The target is a DUF3293 domain-containing protein from Actinomycetospora, possibly a single domain of it.

Target sequence: MAERVERFAGYAQARLRVRWHGGGTTELRPADEGTGDFPFDGPVHVLTAHNPGPERLDAAENQRRQEALVAELPAEVETWCGDAGAVDGSHVEESVVVRRLSDETAVALAARYGQDAIFRWTAEAWSILPCDGGEPLHRGWRTRSVGSGRGDRPD

Starting minibinder: MGAPTPEQIKKALERYKKFSKIWEAKKPLFEEFVKKVKSGEIKKIEDVKEKLKELEFLADNMADPLLVAEEDIKKLDELADEIEEVLKKN

All structures and binding effects here are predicted by computation, not measured in a laboratory.

## Variant 1

Q: What do Met1→Phe, at the binder's N-terminus, and Asp72→Ser, in its third helix, do together?

A: They are predicted to destabilize the complex severely, leaving no reliable binding arrangement. In the starting design, Met1 packs against target Gly10, Tyr11, Ala14, Ala84 and Phe119, while Asp72 forms salt bridges with target Arg29 and Arg144. Phenylalanine is less flexible than methionine and serine is uncharged, so either could be responsible.

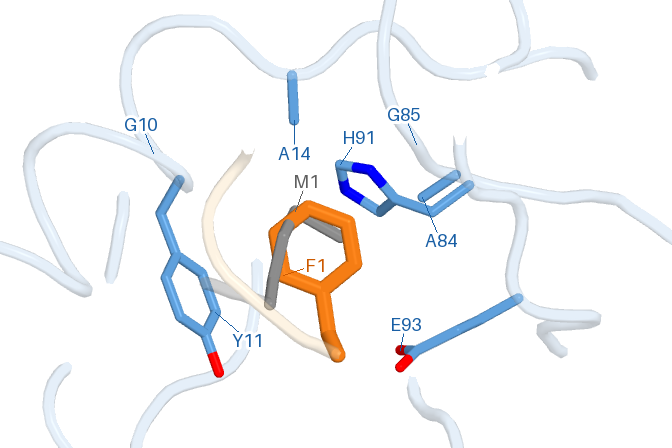
Met1→Phe near target Gly10, Tyr11, Ala14 and Ala84, with the old side chain gray, the new one orange and target residues blue. Here and below, any dashes link polar atoms that lie close in one sampled model; only those that persist from model to model count as bonds in the text.

## Variant 2

Q: How does the binder fare with Gln8→Glu in its first helix and Leu67→Phe in a loop?

A: It scores far below the starting design, with no dependable placement. Gln8 originally hydrogen-bonds to target Ser90, and Leu67 packs against target Gln13 and Pro30. Either the new charge or the bulky ring might disturb these contacts.

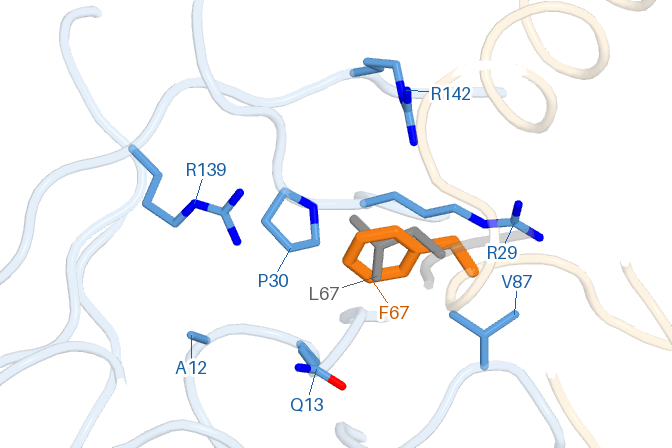
Leu67→Phe beside target Gln13, Arg29 and Pro30.

## Variant 3

Q: What about Arg15→Tyr alone, in the binder's first helix?

A: It is predicted to be strongly deleterious, and the binder's position becomes uncertain. The original arginine only grazes target Val87 and Asp88. Its positive charge may complement Asp88, but such light contact explains little.

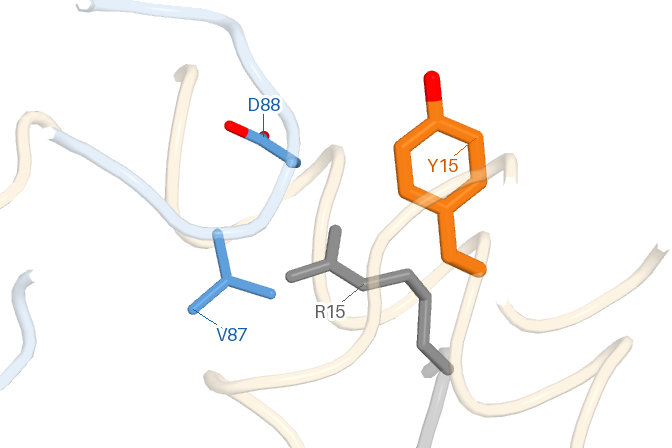
Arg15→Tyr near target Val87 and Asp88.

## Variant 4

Q: What happens with Ala63→Tyr and Lys75→Gln, in the binder's second and third helices?

A: The pair scores far below the starting design and yields no trustworthy arrangement. Ala63 originally brushes target Asp32, and Lys75 brushes target Arg144. Tyrosine may be too large for the space, though its effect cannot be separated from the glutamine's.

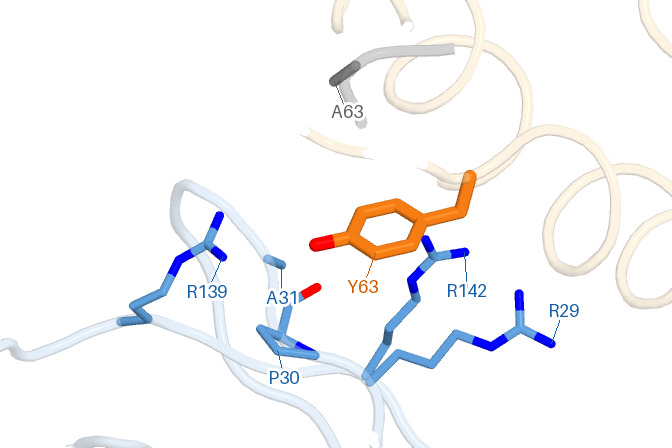
Ala63→Tyr, overlaid on the earlier pose, near target Pro30, Ala31 and Arg139.

## Variant 5

Q: What if the binder combines Arg15→Tyr with Glu71→Gln in its third helix?

A: The complex is predicted to be greatly destabilized, with no reliable placement. Glutamine cannot keep Glu71's salt bridges to target Arg29 and Arg144, although it removes a negative charge near target Glu27. Since Arg15→Tyr scores very poorly alone, this says little about position 71.

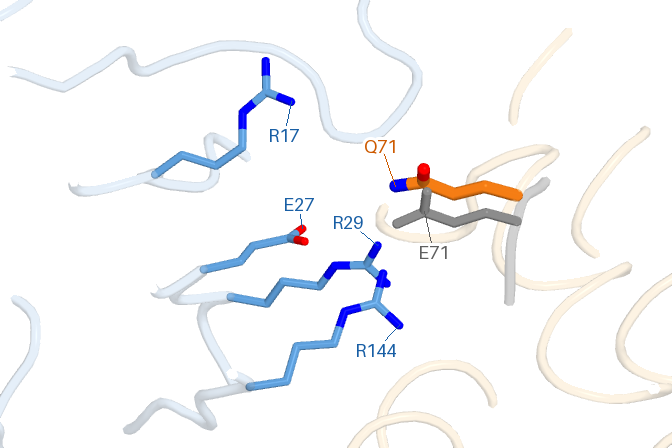
Glu71→Gln among target Glu27, Arg29 and Arg144.

## Variant 6

Q: How do Gln8→Asn and the loop substitution Asp64→Arg affect the binder?

A: Together they are predicted to be highly deleterious, and no convincing arrangement emerges. The shorter asparagine may not reach target Ser90. Asp64 sits near target Asp32 but forms a salt bridge with target Arg139, so reversing its charge could trade one repulsion for another.

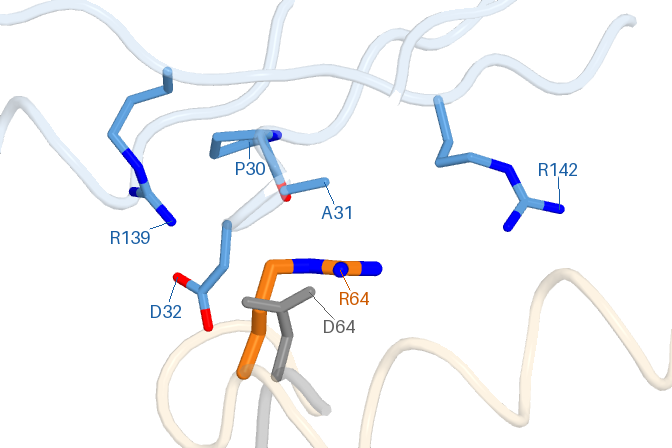
Asp64→Arg near target Asp32, Arg139 and Arg142.

## Variant 7

Q: What comes of Leu67→Gln with Lys74→Glu in the binder's third helix?

A: The pair is predicted to stabilize the complex and becomes the best design so far. Where leucine packed against target Gln13, glutamine hydrogen-bonds to its side chain and backbone. Packing on target Pro30 and a backbone hydrogen bond to target Arg29 remain. Elsewhere, binder Glu71 gains a salt bridge to target Arg15, while binder Asp64 loses its bridge to target Arg139.

Position 74 has no lasting target contact before or after. The new hydrogen bonds are a plausible explanation, but neither substitution is isolated. Both are carried forward.

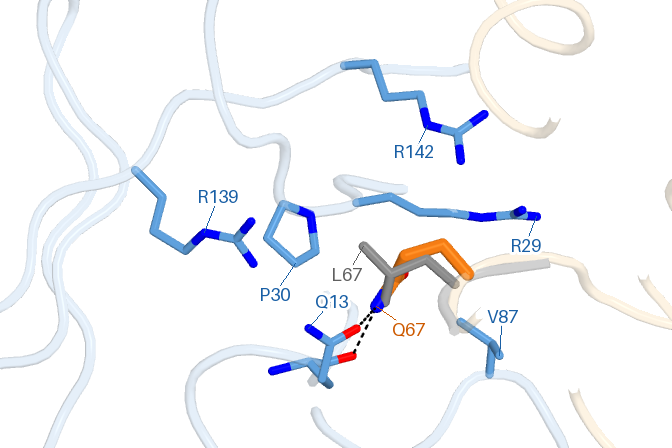
Leu67→Gln beside target Gln13, Arg29 and Pro30.

## Variant 8

Q: What does Gly2→Phe do near the binder's N-terminus?

A: It scores far below the best design so far. Glycine just touches target Gly10, whereas phenylalanine packs against target Gly85, Ala86 and His91. Binder Met1 leaves target Gly10 and Ala14, picking up target Asn51, Gln115 and Ala117. Displacing Met1 probably costs more than the new contacts provide.

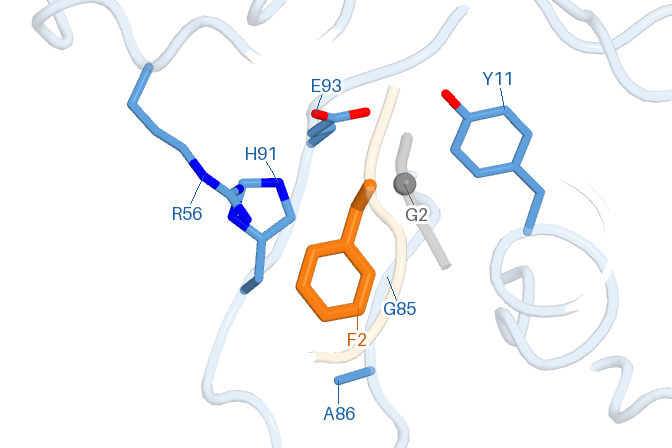
Gly2→Phe near target Gly85, Ala86 and His91, with the old binder overlaid on the new pose.

## Variant 9

Q: And Asp60→Gly, in the binder's second helix?

A: This is predicted to be beneficial and joins the best design so far. Aspartate packs against target Arg142, while glycine hardly reaches it. The contacts do not explain the gain, especially as glycine usually disfavors helices.

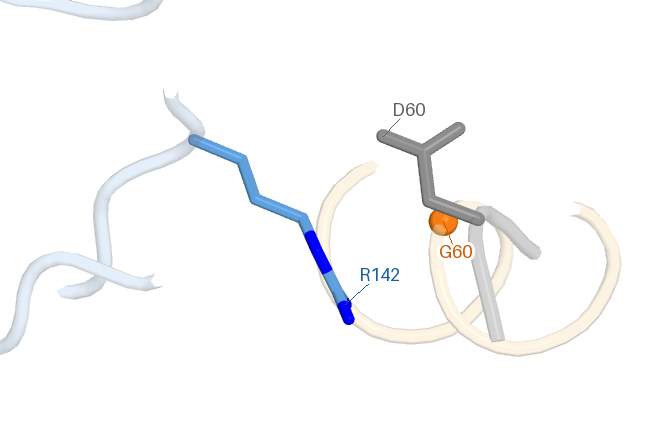
Asp60→Gly next to target Arg142.

## Variant 10

Q: How does the binder respond to Gln8→Asn paired with Glu71→Gln?

A: The pair is predicted to destabilize the complex substantially. The hydrogen bond to target Ser90 disappears, as do the salt bridges to target Arg15 and Arg144, and neither new residue holds a contact. The binder shifts, and its Pro4 leaves target Ala9. Lost reach at position 8, lost charge at 71, or both may be responsible.

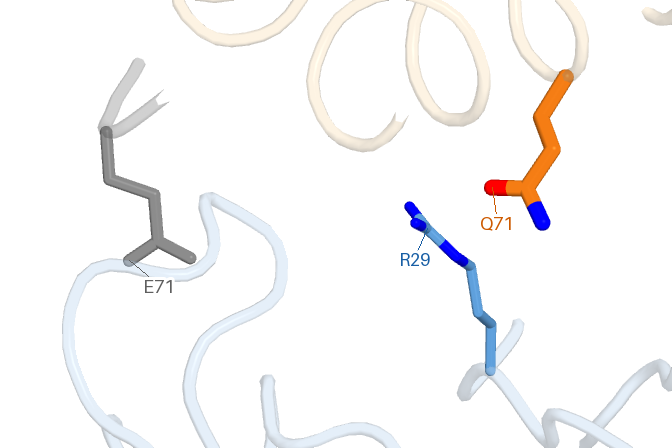
Glu71→Gln near target Arg29, with the old binder overlaid on the new pose.

## Variant 11

Q: What is the effect of Gln67→Asp in the binder's loop?

A: It is predicted to be strongly deleterious. The backbone hydrogen bond to target Arg29 survives, but hydrogen bonding to target Gln13 and packing on target Pro30 vanish. Aspartate is shorter and lacks glutamine's hydrogen-bond donor, which suggests that polarity alone is insufficient here.

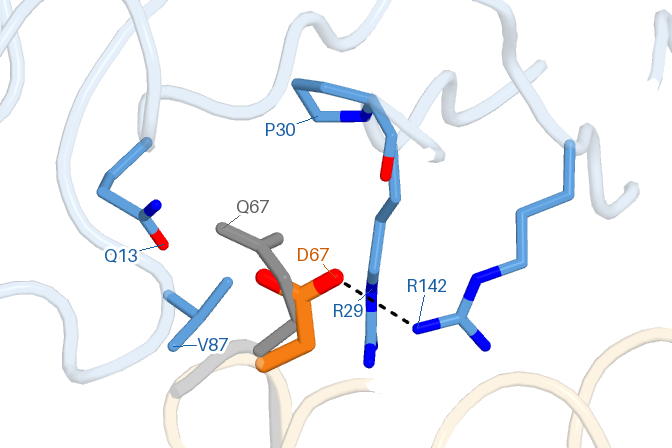
Gln67→Asp near target Gln13, Arg29 and Pro30.

## Variant 12

Q: What follows from Asn61→Glu, in the binder's second helix, with Lys75→Arg?

A: The variant scores below the best design so far. Glu61 replaces a hydrogen bond to target Arg142 with salt bridges to target Arg29 and Arg142, and binder Asp64 now packs on target Ala31. However, target Arg144 loses both Lys75's packing and its salt bridge with binder Glu54. These losses may outweigh the gains, but neither substitution can be singled out.

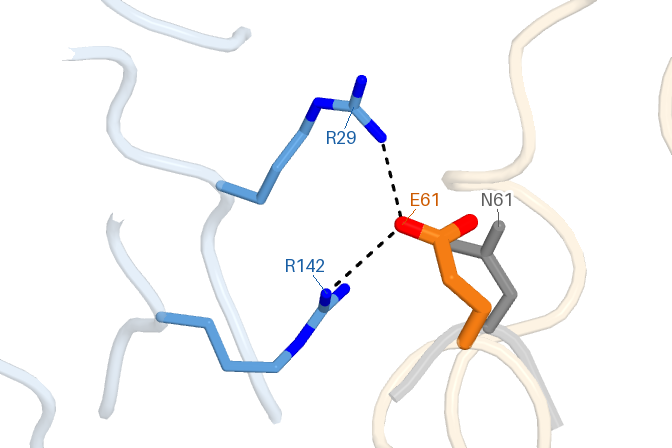
Asn61→Glu beside target Arg29 and Arg142.

## Variant 13

Q: What if the binder takes Gln67→Gly and the reversion Glu74→Lys?

A: The combination is predicted to destabilize the complex. Glycine keeps the backbone hydrogen bond to target Arg29 but loses target Gln13 and Pro30, while binder Asp64 gains a salt bridge to target Arg142. Position 74 still makes no lasting contact. The missing glutamine side chain is a likely cause, though the reversion could contribute.

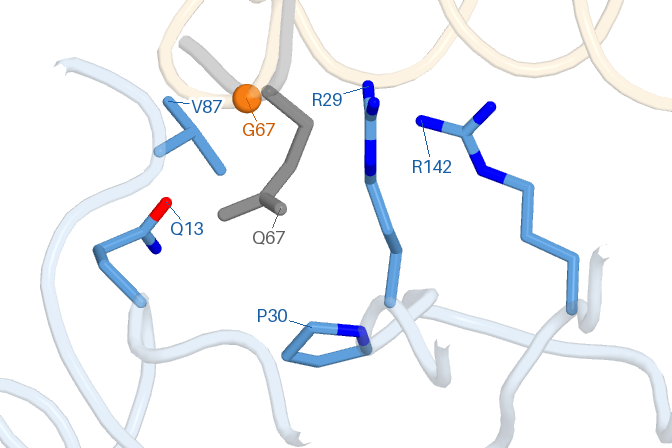
Gln67→Gly near target Gln13, Arg29 and Pro30.

## Variant 14

Q: How does Val68→Met, in the same binder loop, compare?

A: It scores below the best design so far. Both side chains only skim target Arg29 and Val87. Binder Gln67 gains a backbone hydrogen bond to target Arg142, while binder Pro4 loses its packing on target Ala9. The longer side chain may nudge the binder, but the contacts give no clear explanation.

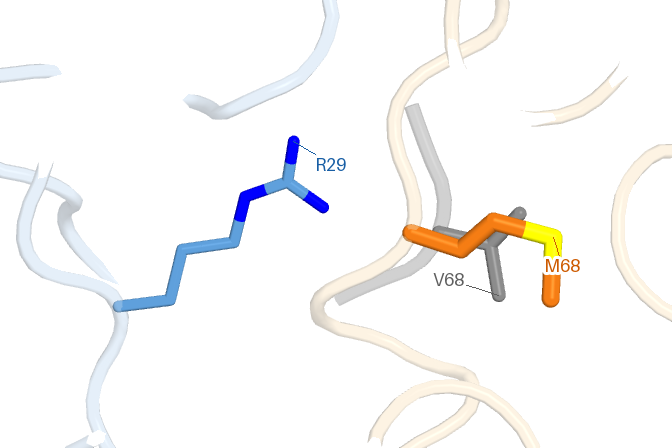
Val68→Met near target Arg29.

## Variant 15

Q: What does Glu54→Asp do in the binder's second helix?

A: It is predicted to be roughly neutral and is not carried forward. The shorter aspartate turns a salt bridge with target Arg144 into a glancing contact, suggesting that this bridge contributes little.

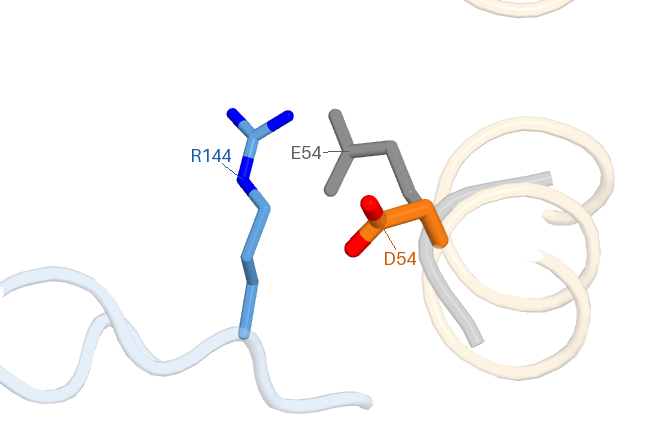
Glu54→Asp beside target Arg144.

## What the predictions favor

The best design overall is variant 9, carrying Asp60→Gly, Leu67→Gln and Lys74→Glu. It scores far above the starting design, with a confidently predicted interface.

Final minibinder: MGAPTPEQIKKALERYKKFSKIWEAKKPLFEEFVKKVKSGEIKKIEDVKEKLKELEFLAGNMADPLQVAEEDIEKLDELADEIEEVLKKN

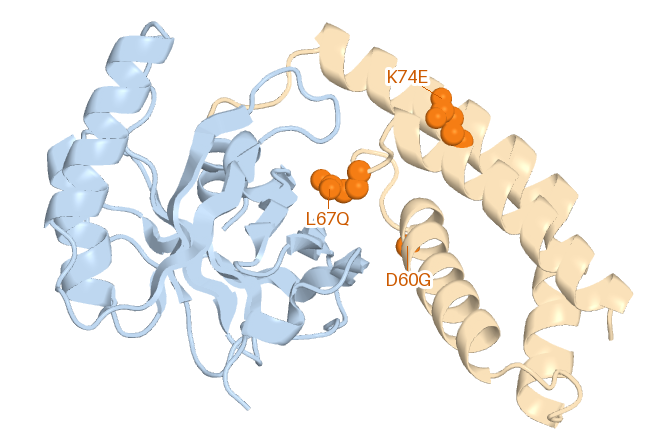
The final complex, with the target pale blue, the binder pale orange and side chains that differ from the start as orange spheres.

The predictions favor glutamine at binder position 67, long enough to pack on target Pro30 and able to hydrogen-bond with target Gln13. They also favor Met1 seated by target Gly10, Tyr11 and Ala14, with glycine rather than a bulky ring at position 2.

The target's arginine-rich surface is met by the binder's acidic Glu71 and Asp72, aromatic Phe57 and hydrogen-bonding Asn61, while binder Gln8 reaches target Ser90. These look worth keeping, although Phe57 is untested and the others change only in pairs. Binder position 54 tolerates either acid, and position 60 scores better with glycine than aspartate.

The predictions argue against aspartate at binder position 67, tyrosine at 15 and methionine at 68, and against assuming that a new salt bridge or more packing will improve the complex.